Scientist: The target is the DHFR domain of Leishmania amazonensis bifunctional dihydrofolate reductase-thymidylate synthase: AFSIVVALDKQHGIGDGESIPWRVPEDMAFFKDQTTLLRNKKPPTDKKRNAVVMGRKTWESVPVKFRPLKGRLNVVLSSKATVEELLAPLPEEKRAAAAQDIVVVNGGLAAAVRLLARPPYCSSIETAYCVGGAQVYADAMLSPCVEKLQEVYLTRIHTTAPACTRFFPFPPENAATAWDLASSQGRRKSAVDGLEFEICKYVP

The starting design is an 84-residue minibinder: GKTIRPKYSTLLRPVIEINYDNGDNVLVAVNDPDDSDPDYPFTLQYKSAKGEEKEIQLSDDEARASLKKFGVPAKDIEDLIRMR

In silico complex, binder last:
């Protein structure tokens, strides 16, 4: 199983492939917390972290200083890239440690879900989060991957951002399968740009 | 010339990246508050086309001054400062 984390505007825009036009630090904190913190804190557990699954363009959109995303296994979908190529922009002294936190998967999201269901990952990864881009989100919301999708964490940014050129193609209200709103944090305002936003969770 | 790119994402701490035609790169980033000195919440990273790297930690005022010197519009500067 896997989950989605996404933020989108009124037109379902998710950015321009490089950046988002909104300034919502509360959503940035939510993303970090949701994708990093483990759910099962008390039981005897061999789970040690979560995974974030992203396309190669999404990996490349992260400034080098922040690659890989800290505290999580970074699963990068690419038919061509190697770990060595993806880490080459990092300072040489950081590459060996970073290699512990990245895996490159050929075969798209479906292959990543299968990989994470097998040793060694099935015993160490608690939750896999699909974090974009647009094609990866589209694959996540369609067969066969959607059959393994357990949750959609969706932040609604209550604006229309004309700069967006990438979109979330099948939001819960337009999806082929029924999705229930499981929770909402309610409407809040960004401390930085005053935009209203709402962090929502959907389940099948 | 040069290209100034503020980069905001759900995935990462915000940055302003400045790329020069000669290959030099400057990045000013908001530090993770869990891993940084609260008096110096920003990092300026310089990388020359020849591979020389320098990194310094900046206060709010130092970040403003540096970004202004690089020609970053005032709105983009203040947006970054407020994300700290």
């Amino acid at each position: 199983a896997f989950s989605i984390v996404v933020a989108l505007d009124k037109q379902h825009g998710i950015g321009d492939g490089e950046s988002i036009p909104w300034r919502v630090p509360e959503d940035m904190a939510f993303f970090k917390d949701q994708t990093t913190l483990l759910r099962n804190k008390k039981p005897p557990t061999d789970k040690k972290r979560n995974a974030v699954v992203m396309g190669r363009k999404t990996w490349e959109s992260v400034p080098v200083k922040f690659r890989p995303l800290k505290g999580r296994l970074n699963v990068v979908l690419s038919s061509k890239a190697t770990v060595e190529e993806l880490l080459a922009p990092l300072p040489e002294e950081k590459r060996a440690a970073a290699a512990q936190d990245i895996v490159v998967v050929n075969g798209g999201l479906a292959a990543a879900v299968r990989l994470l269901a097998r040793p060694p990952y099935c015993s160490s990864i608690e939750t896999a989060y699909c974090v974009g881009g647009a094609q990866v989100y589209a694959d996540a919301m369609l067969s066969p991957c959607v059959e393994k999708l357990q949750e959609v964490y969706l932040t609604r940014i209550h604006t229309t951002a004309p700069a967006c050129t990438r979109f979330f193609p099948f939001p819960p209200e337009n999806a082929a399968t029924a999705w229930d709103l499981a929770s909402s944090q309610g409407r809040r305002k960004s401390a930085v740009d005053g935009l209203e936003f709402e962090i929502c969770k959907y389940v099948p | 010339g040069k290209t100034i790119r503020p980069k905001y994402s759900t995935l990462l701490r915000p940055v302003i990246e400045i790329n020069y035609d000669n290959g030099d790169n400057v990045l000013v980033a908001v530090n993770d508050p869990d891993d940084s000195d609260p008096d110096y919440p920003f990092t300026l990273q310089y990388k020359s086309a020849k591979g020389e790297e320098k990194e310094i930690q900046l206060s709010d005022d130092e970040a403003r001054a540096s970004l202004k010197k690089f020609g970053v519009p005032a709105k983009d500067i203040e947006d970054l400062i407020r994300m700290r």

Where do they meet?

Colleague: Binder loop residues 8 to 14 lie across a largely hydrophobic site that includes target M28, F31, V62, P63, F66 and V131. Around it, binder aspartates pair with target R23, K32 and K70. Every structure and outcome here is computed, not measured. Each design mutates the best binder so far, the parent, and replaces it only by coming out ahead.

Scientist: What does Y8T do? The tyrosine rests against target R23, and its backbone hydrogen-bonds to S19 and I20.

Colleague: The calculation disfavors it. No reliable pose emerges, so the new contacts are unknown. Threonine has the same backbone groups, but the ring may help hold them in place.

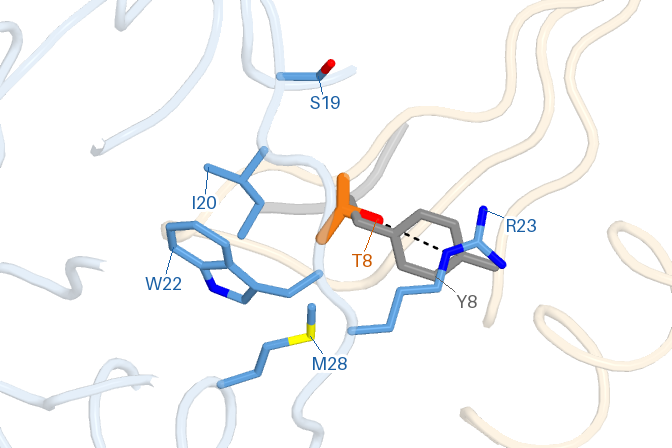
Y8T near target S19, I20 and R23, with the old side chain gray, the new one orange and target residues blue. The close-ups each come from a single predicted structure, whose polar contacts are dashed; the text counts only contacts that most of the models share.

Scientist: And T10L? That threonine hydrogen-bonds to target D27 and touches F31.

Colleague: It is predicted to be neutral. Leucine loses the hydrogen bond but meets target A7, D27, M28 and F31, so extra packing may offset the loss.

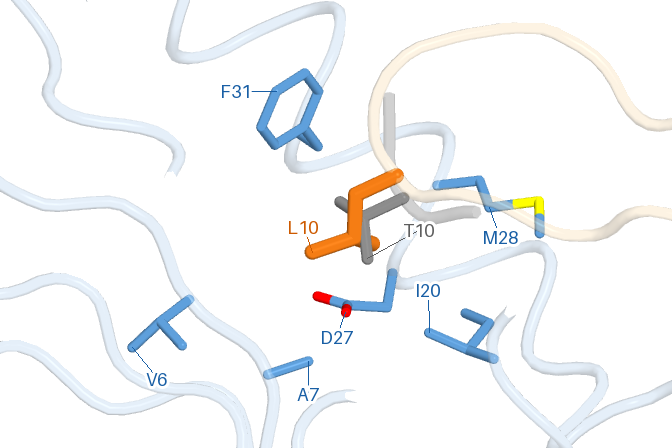
T10L among target A7, D27, M28 and F31.

Scientist: Binder A29, on the third strand, touches target F66. What about A29L?

Colleague: It scores level with the parent. Leucine keeps target F66 and reaches P63, but the added contact apparently contributes little.

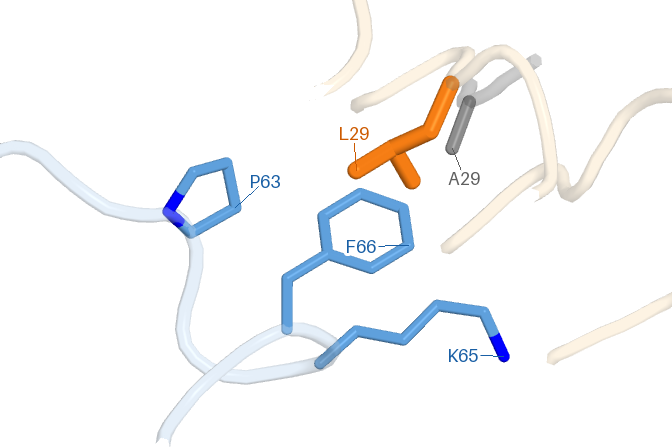
A29L beside target P63, K65 and F66.

Scientist: V15Y changes a second-strand valine that lies against target P63. How does it fare?

Colleague: The prediction is essentially unchanged. Tyrosine meets the same proline, so the larger side chain seems to do much the same job.

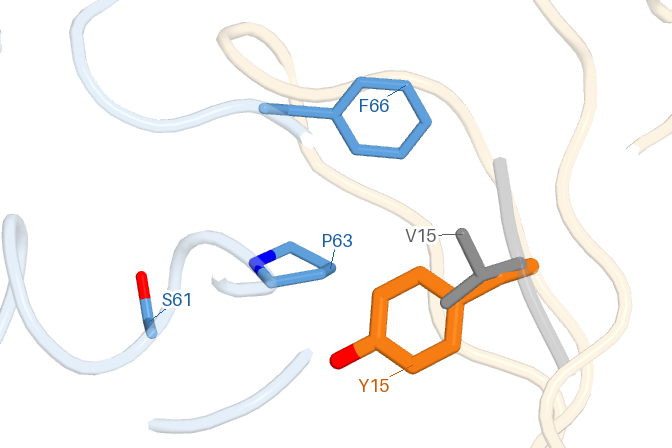
V15Y near target S61, P63 and F66.

Scientist: In the loop, binder R13 leans on target F66. What happens with R13P?

Colleague: It comes out ahead in the prediction and becomes the parent. Proline still meets target F66, and binder L27 gains contact with target P63. Because proline restricts the backbone, it may hold the loop in a shape that suits the site.

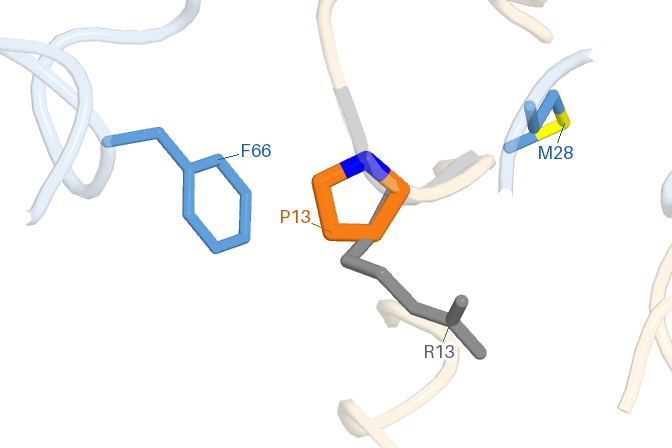
R13P with target M28 and F66.

Scientist: What about S9F with M83L? Binder S9 only grazes target I20 and M28, while binder M83, in the second helix, contacts target R23, P25, M28 and V192.

Colleague: The predicted effect is negative. Binder F9 reaches target P63, which binder L12 and L27 no longer touch, and binder L83 loses target M28. The ring may crowd its neighbors, but neither mutation can be blamed alone.

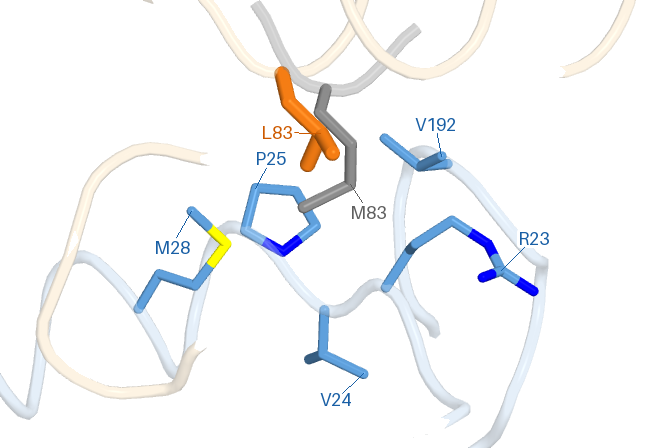
M83L near target R23, P25, M28 and V192.

Scientist: Binder L11 sits against target F31 and V131. Does L11I matter?

Colleague: It is neutral in the calculation. Isoleucine keeps target F31 and loses V131, suggesting that the latter contact is dispensable.

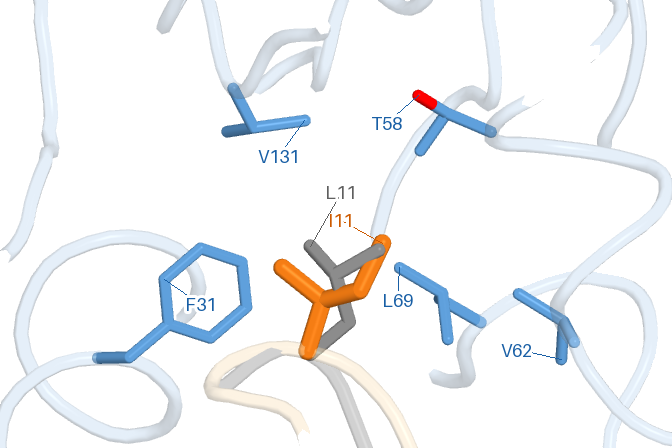
L11I among target F31, V62, L69 and V131.

Scientist: And L12F with M83S? The loop leucine touches target V62, P63, F66 and L69, and the methionine touches target R23, P25, M28 and V192.

Colleague: The calculation strongly favors the pair, and both enter the parent. Binder F12 covers target V62, P63 and F66, while binder S83 only brushes target R23 and V192. Binder K7 also gains contact with target E18 and a hydrogen bond to the backbone of S61. The ring may suit that nonpolar patch, or the smaller serine may let the binder settle differently; their contributions cannot be separated.

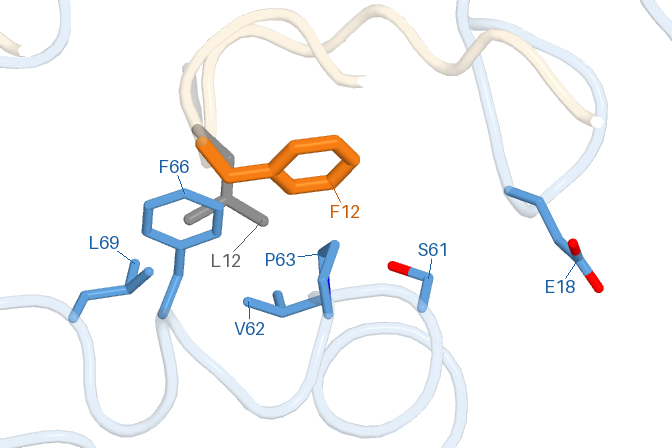
L12F with target V62, P63, F66 and L69.

Scientist: What does F12T do, replacing the ring that covers target V62, P63 and F66?

Colleague: It scores about the same as the parent. Threonine retains only target F66, but binder V15 picks up target P63, binder L11 reaches target L69, and binder T10 hydrogen-bonds to target D27. These may compensate, which cautions against crediting the earlier gain to the ring alone.

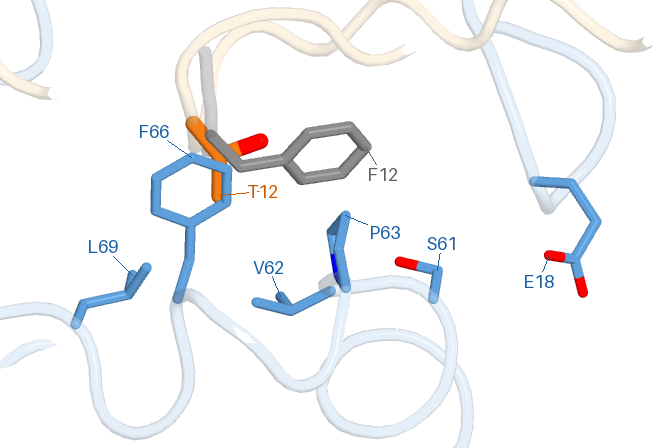
F12T near target V62, P63 and F66.

Scientist: Binder E55, on the fifth strand, forms a salt bridge with target K65. What about E55S?

Colleague: The predicted effect is negligible. Serine makes no lasting target contact, so the bridge seems to add little, as is common when water competes for the charges.

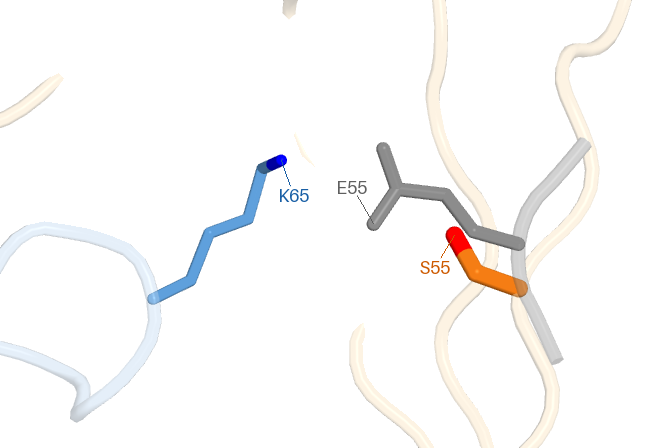
E55S beside target K65.

Scientist: F12Y adds a hydroxyl to the ring on target V62, P63 and F66. What follows?

Colleague: It ties with the parent in the prediction. Tyrosine keeps those contacts and hydrogen-bonds to the backbone of target E18. That bond may only repay the cost of taking the hydroxyl out of water.

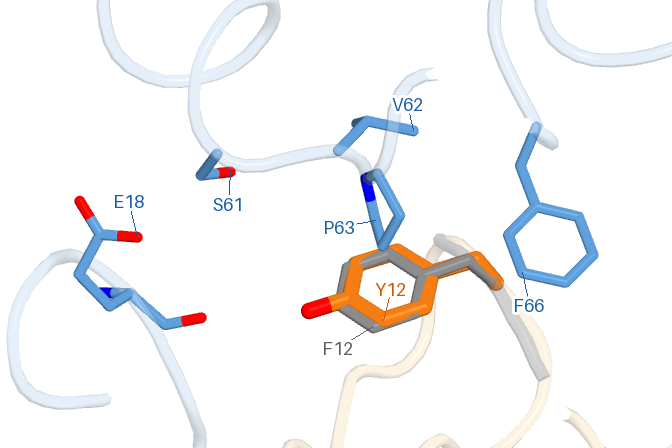
F12Y with target E18, V62, P63 and F66.

Scientist: And F12E, at that same patch of target V62, P63 and F66?

Colleague: It comes out far behind in the prediction. Its contacts are unknown, but a carboxylate would plausibly be costly to bury against nonpolar side chains.

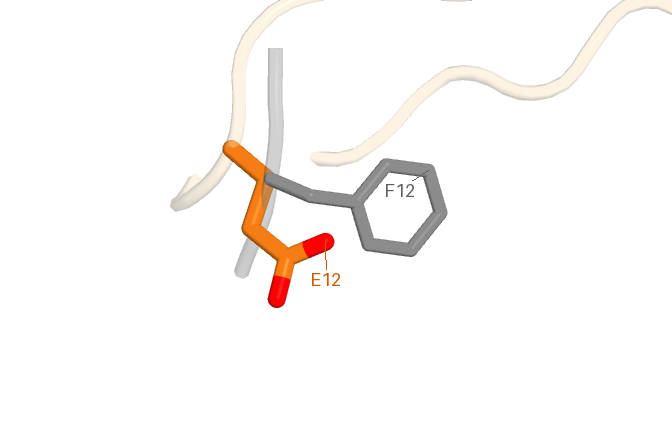
F12E with the old binder laid onto the new pose and no target residue close enough to draw.

Scientist: What about S9I? The serine only skims target I20 and M28.

Colleague: It is predicted to be strongly deleterious. Isoleucine meets target S19, while binder T10 loses target D27 and M28, and binder L11 loses target V62. A bulky residue here may shift the loop, so sparse contacts need not mean spare room.

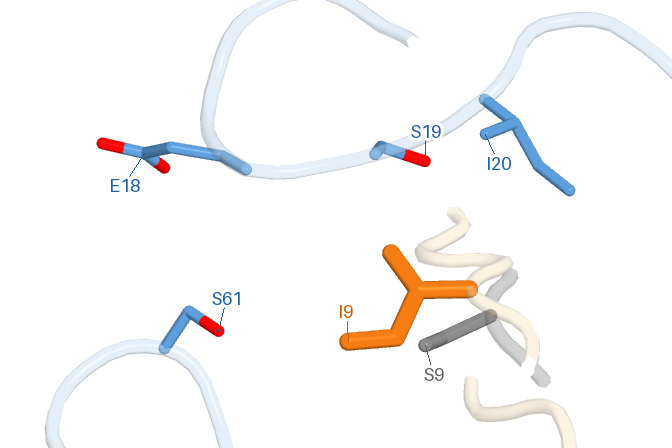
S9I near target E18, S19, I20 and S61.

Scientist: Binder T10 now rests on target D27, M28 and F31. How does T10P fare?

Colleague: The predicted effect is positive, and this design becomes the parent. Proline touches only target F31, while binder L11 gains target L69 and binder L27 gains target P63. Since leucine's broader packing at position 10 brings no predicted benefit, backbone shape is the likelier explanation.

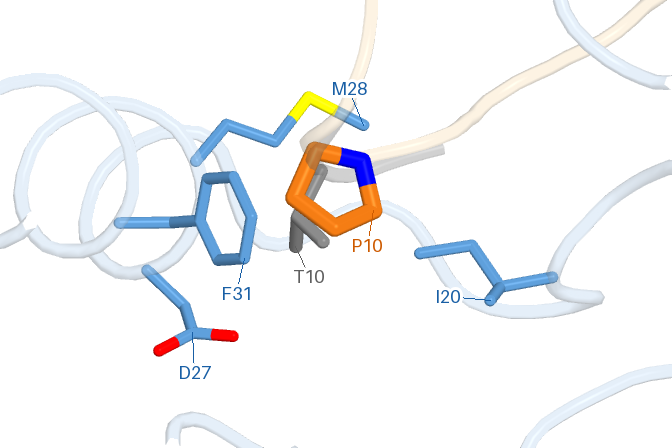
T10P among target I20, D27, M28 and F31.

Scientist: What about T3K with V15Y? Binder T3, on the first strand, has no stable target contact, and binder V15 now touches target F66.

Colleague: Together they score below the parent. The lysine finds no steady partner, and the tyrosine meets target P63 and F66. Binder K7, L11 and L27 lose their respective contacts with target S61, L69 and P63. V15Y alone is neutral in an earlier parent, so the cause could be the lysine or the tyrosine's changed surroundings.

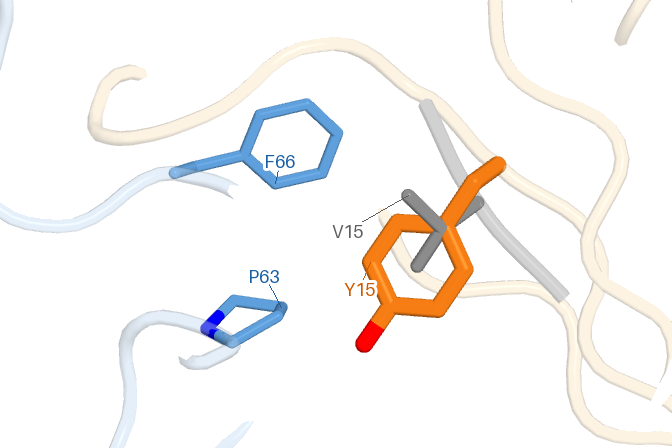
V15Y beside target P63 and F66.

Scientist: And S9L with L11F? The serine brushes target I20 and M28, and the leucine contacts target F31, V62, L69 and V131.

Colleague: The calculation strongly disfavors this design. Binder L9 meets target E18 and S19, and binder K7 loses its salt bridge to target E18. Binder F11 keeps the leucine's partners and adds target T58. The result fits the idea that bulk at position 9 disturbs the loop, though L11F may contribute.

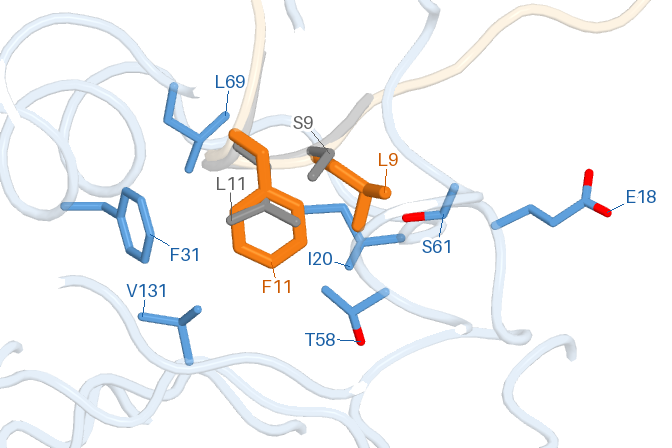
L11F and S9L with target E18, F31, T58, L69 and V131.

Scientist: Binder E53, on the fifth strand, scarcely reaches target P91. What does E53S do?

Colleague: It is predicted to be neutral. Serine has no persistent target contact, consistent with a peripheral position.

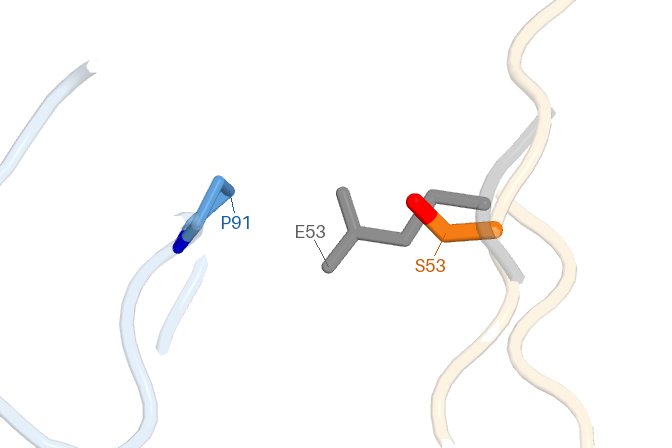
E53S near target P91.

Scientist: What about E55Q, which removes the charge that pairs with target K65?

Colleague: It comes out behind in the prediction. Glutamine hydrogen-bonds to target K65, while binder K7, L11 and L27 lose contact with target S61, L69 and P63. The missing salt bridge is an insufficient explanation, since E55S removes it without penalty in an earlier parent. The cause remains unclear.

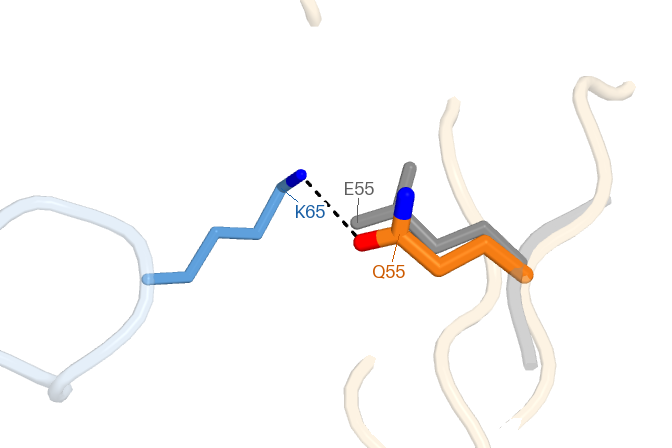
E55Q beside target K65.

Scientist: How does F12E fare with proline at binder position 10? The ring still lies on target V62, P63 and F66.

Colleague: It scores far below the parent, and no dependable pose emerges. The likely reason is again charge against a nonpolar patch, since uncharged threonine is tolerated in the earlier parent.

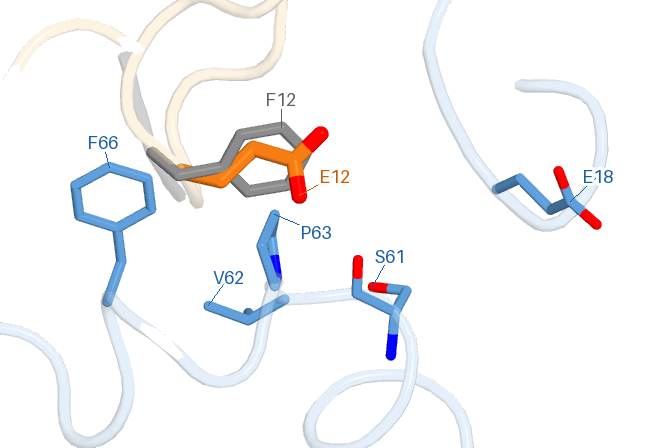
F12E with target V62, P63 and F66.

Scientist: Which design is best overall?

Colleague: The one carrying T10P, L12F, R13P and M83S, which comes out far ahead of the start in the prediction and has a confidently modelled interface: GKTIRPKYSPLFPPVIEINYDNGDNVLVAVNDPDDSDPDYPFTLQYKSAKGEEKEIQLSDDEARASLKKFGVPAKDIEDLIRSR

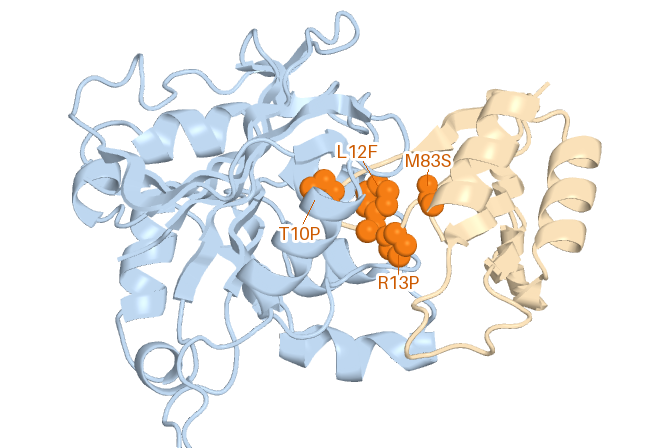
The final complex, with the target pale blue, the binder pale orange and side chains that differ from the start as orange spheres.

Scientist: So what does this target want from a binder?

Colleague: The predictions favor a mostly nonpolar, probably stiffened loop across target F31, V62, P63 and F66. They prefer tyrosine to threonine at binder position 8, where the backbone bonds to target S19 and I20, and they favor a small serine at 9 and prolines at 10 and 13. Leucine or isoleucine serves at 11. Position 12 accepts phenylalanine, tyrosine or threonine, with the large predicted gain coming from phenylalanine together with serine at 83.

Around that core, the model pairs binder R5 and K7 with target E18, and binder D32, D35 and E55 with target K32, K70 and K65, though none of these bridges is shown to be essential. The predictions argue against bulky hydrophobic residues at 9, glutamate at 12 and glutamine at 55, and they give no reward for simply enlarging positions 15 or 29.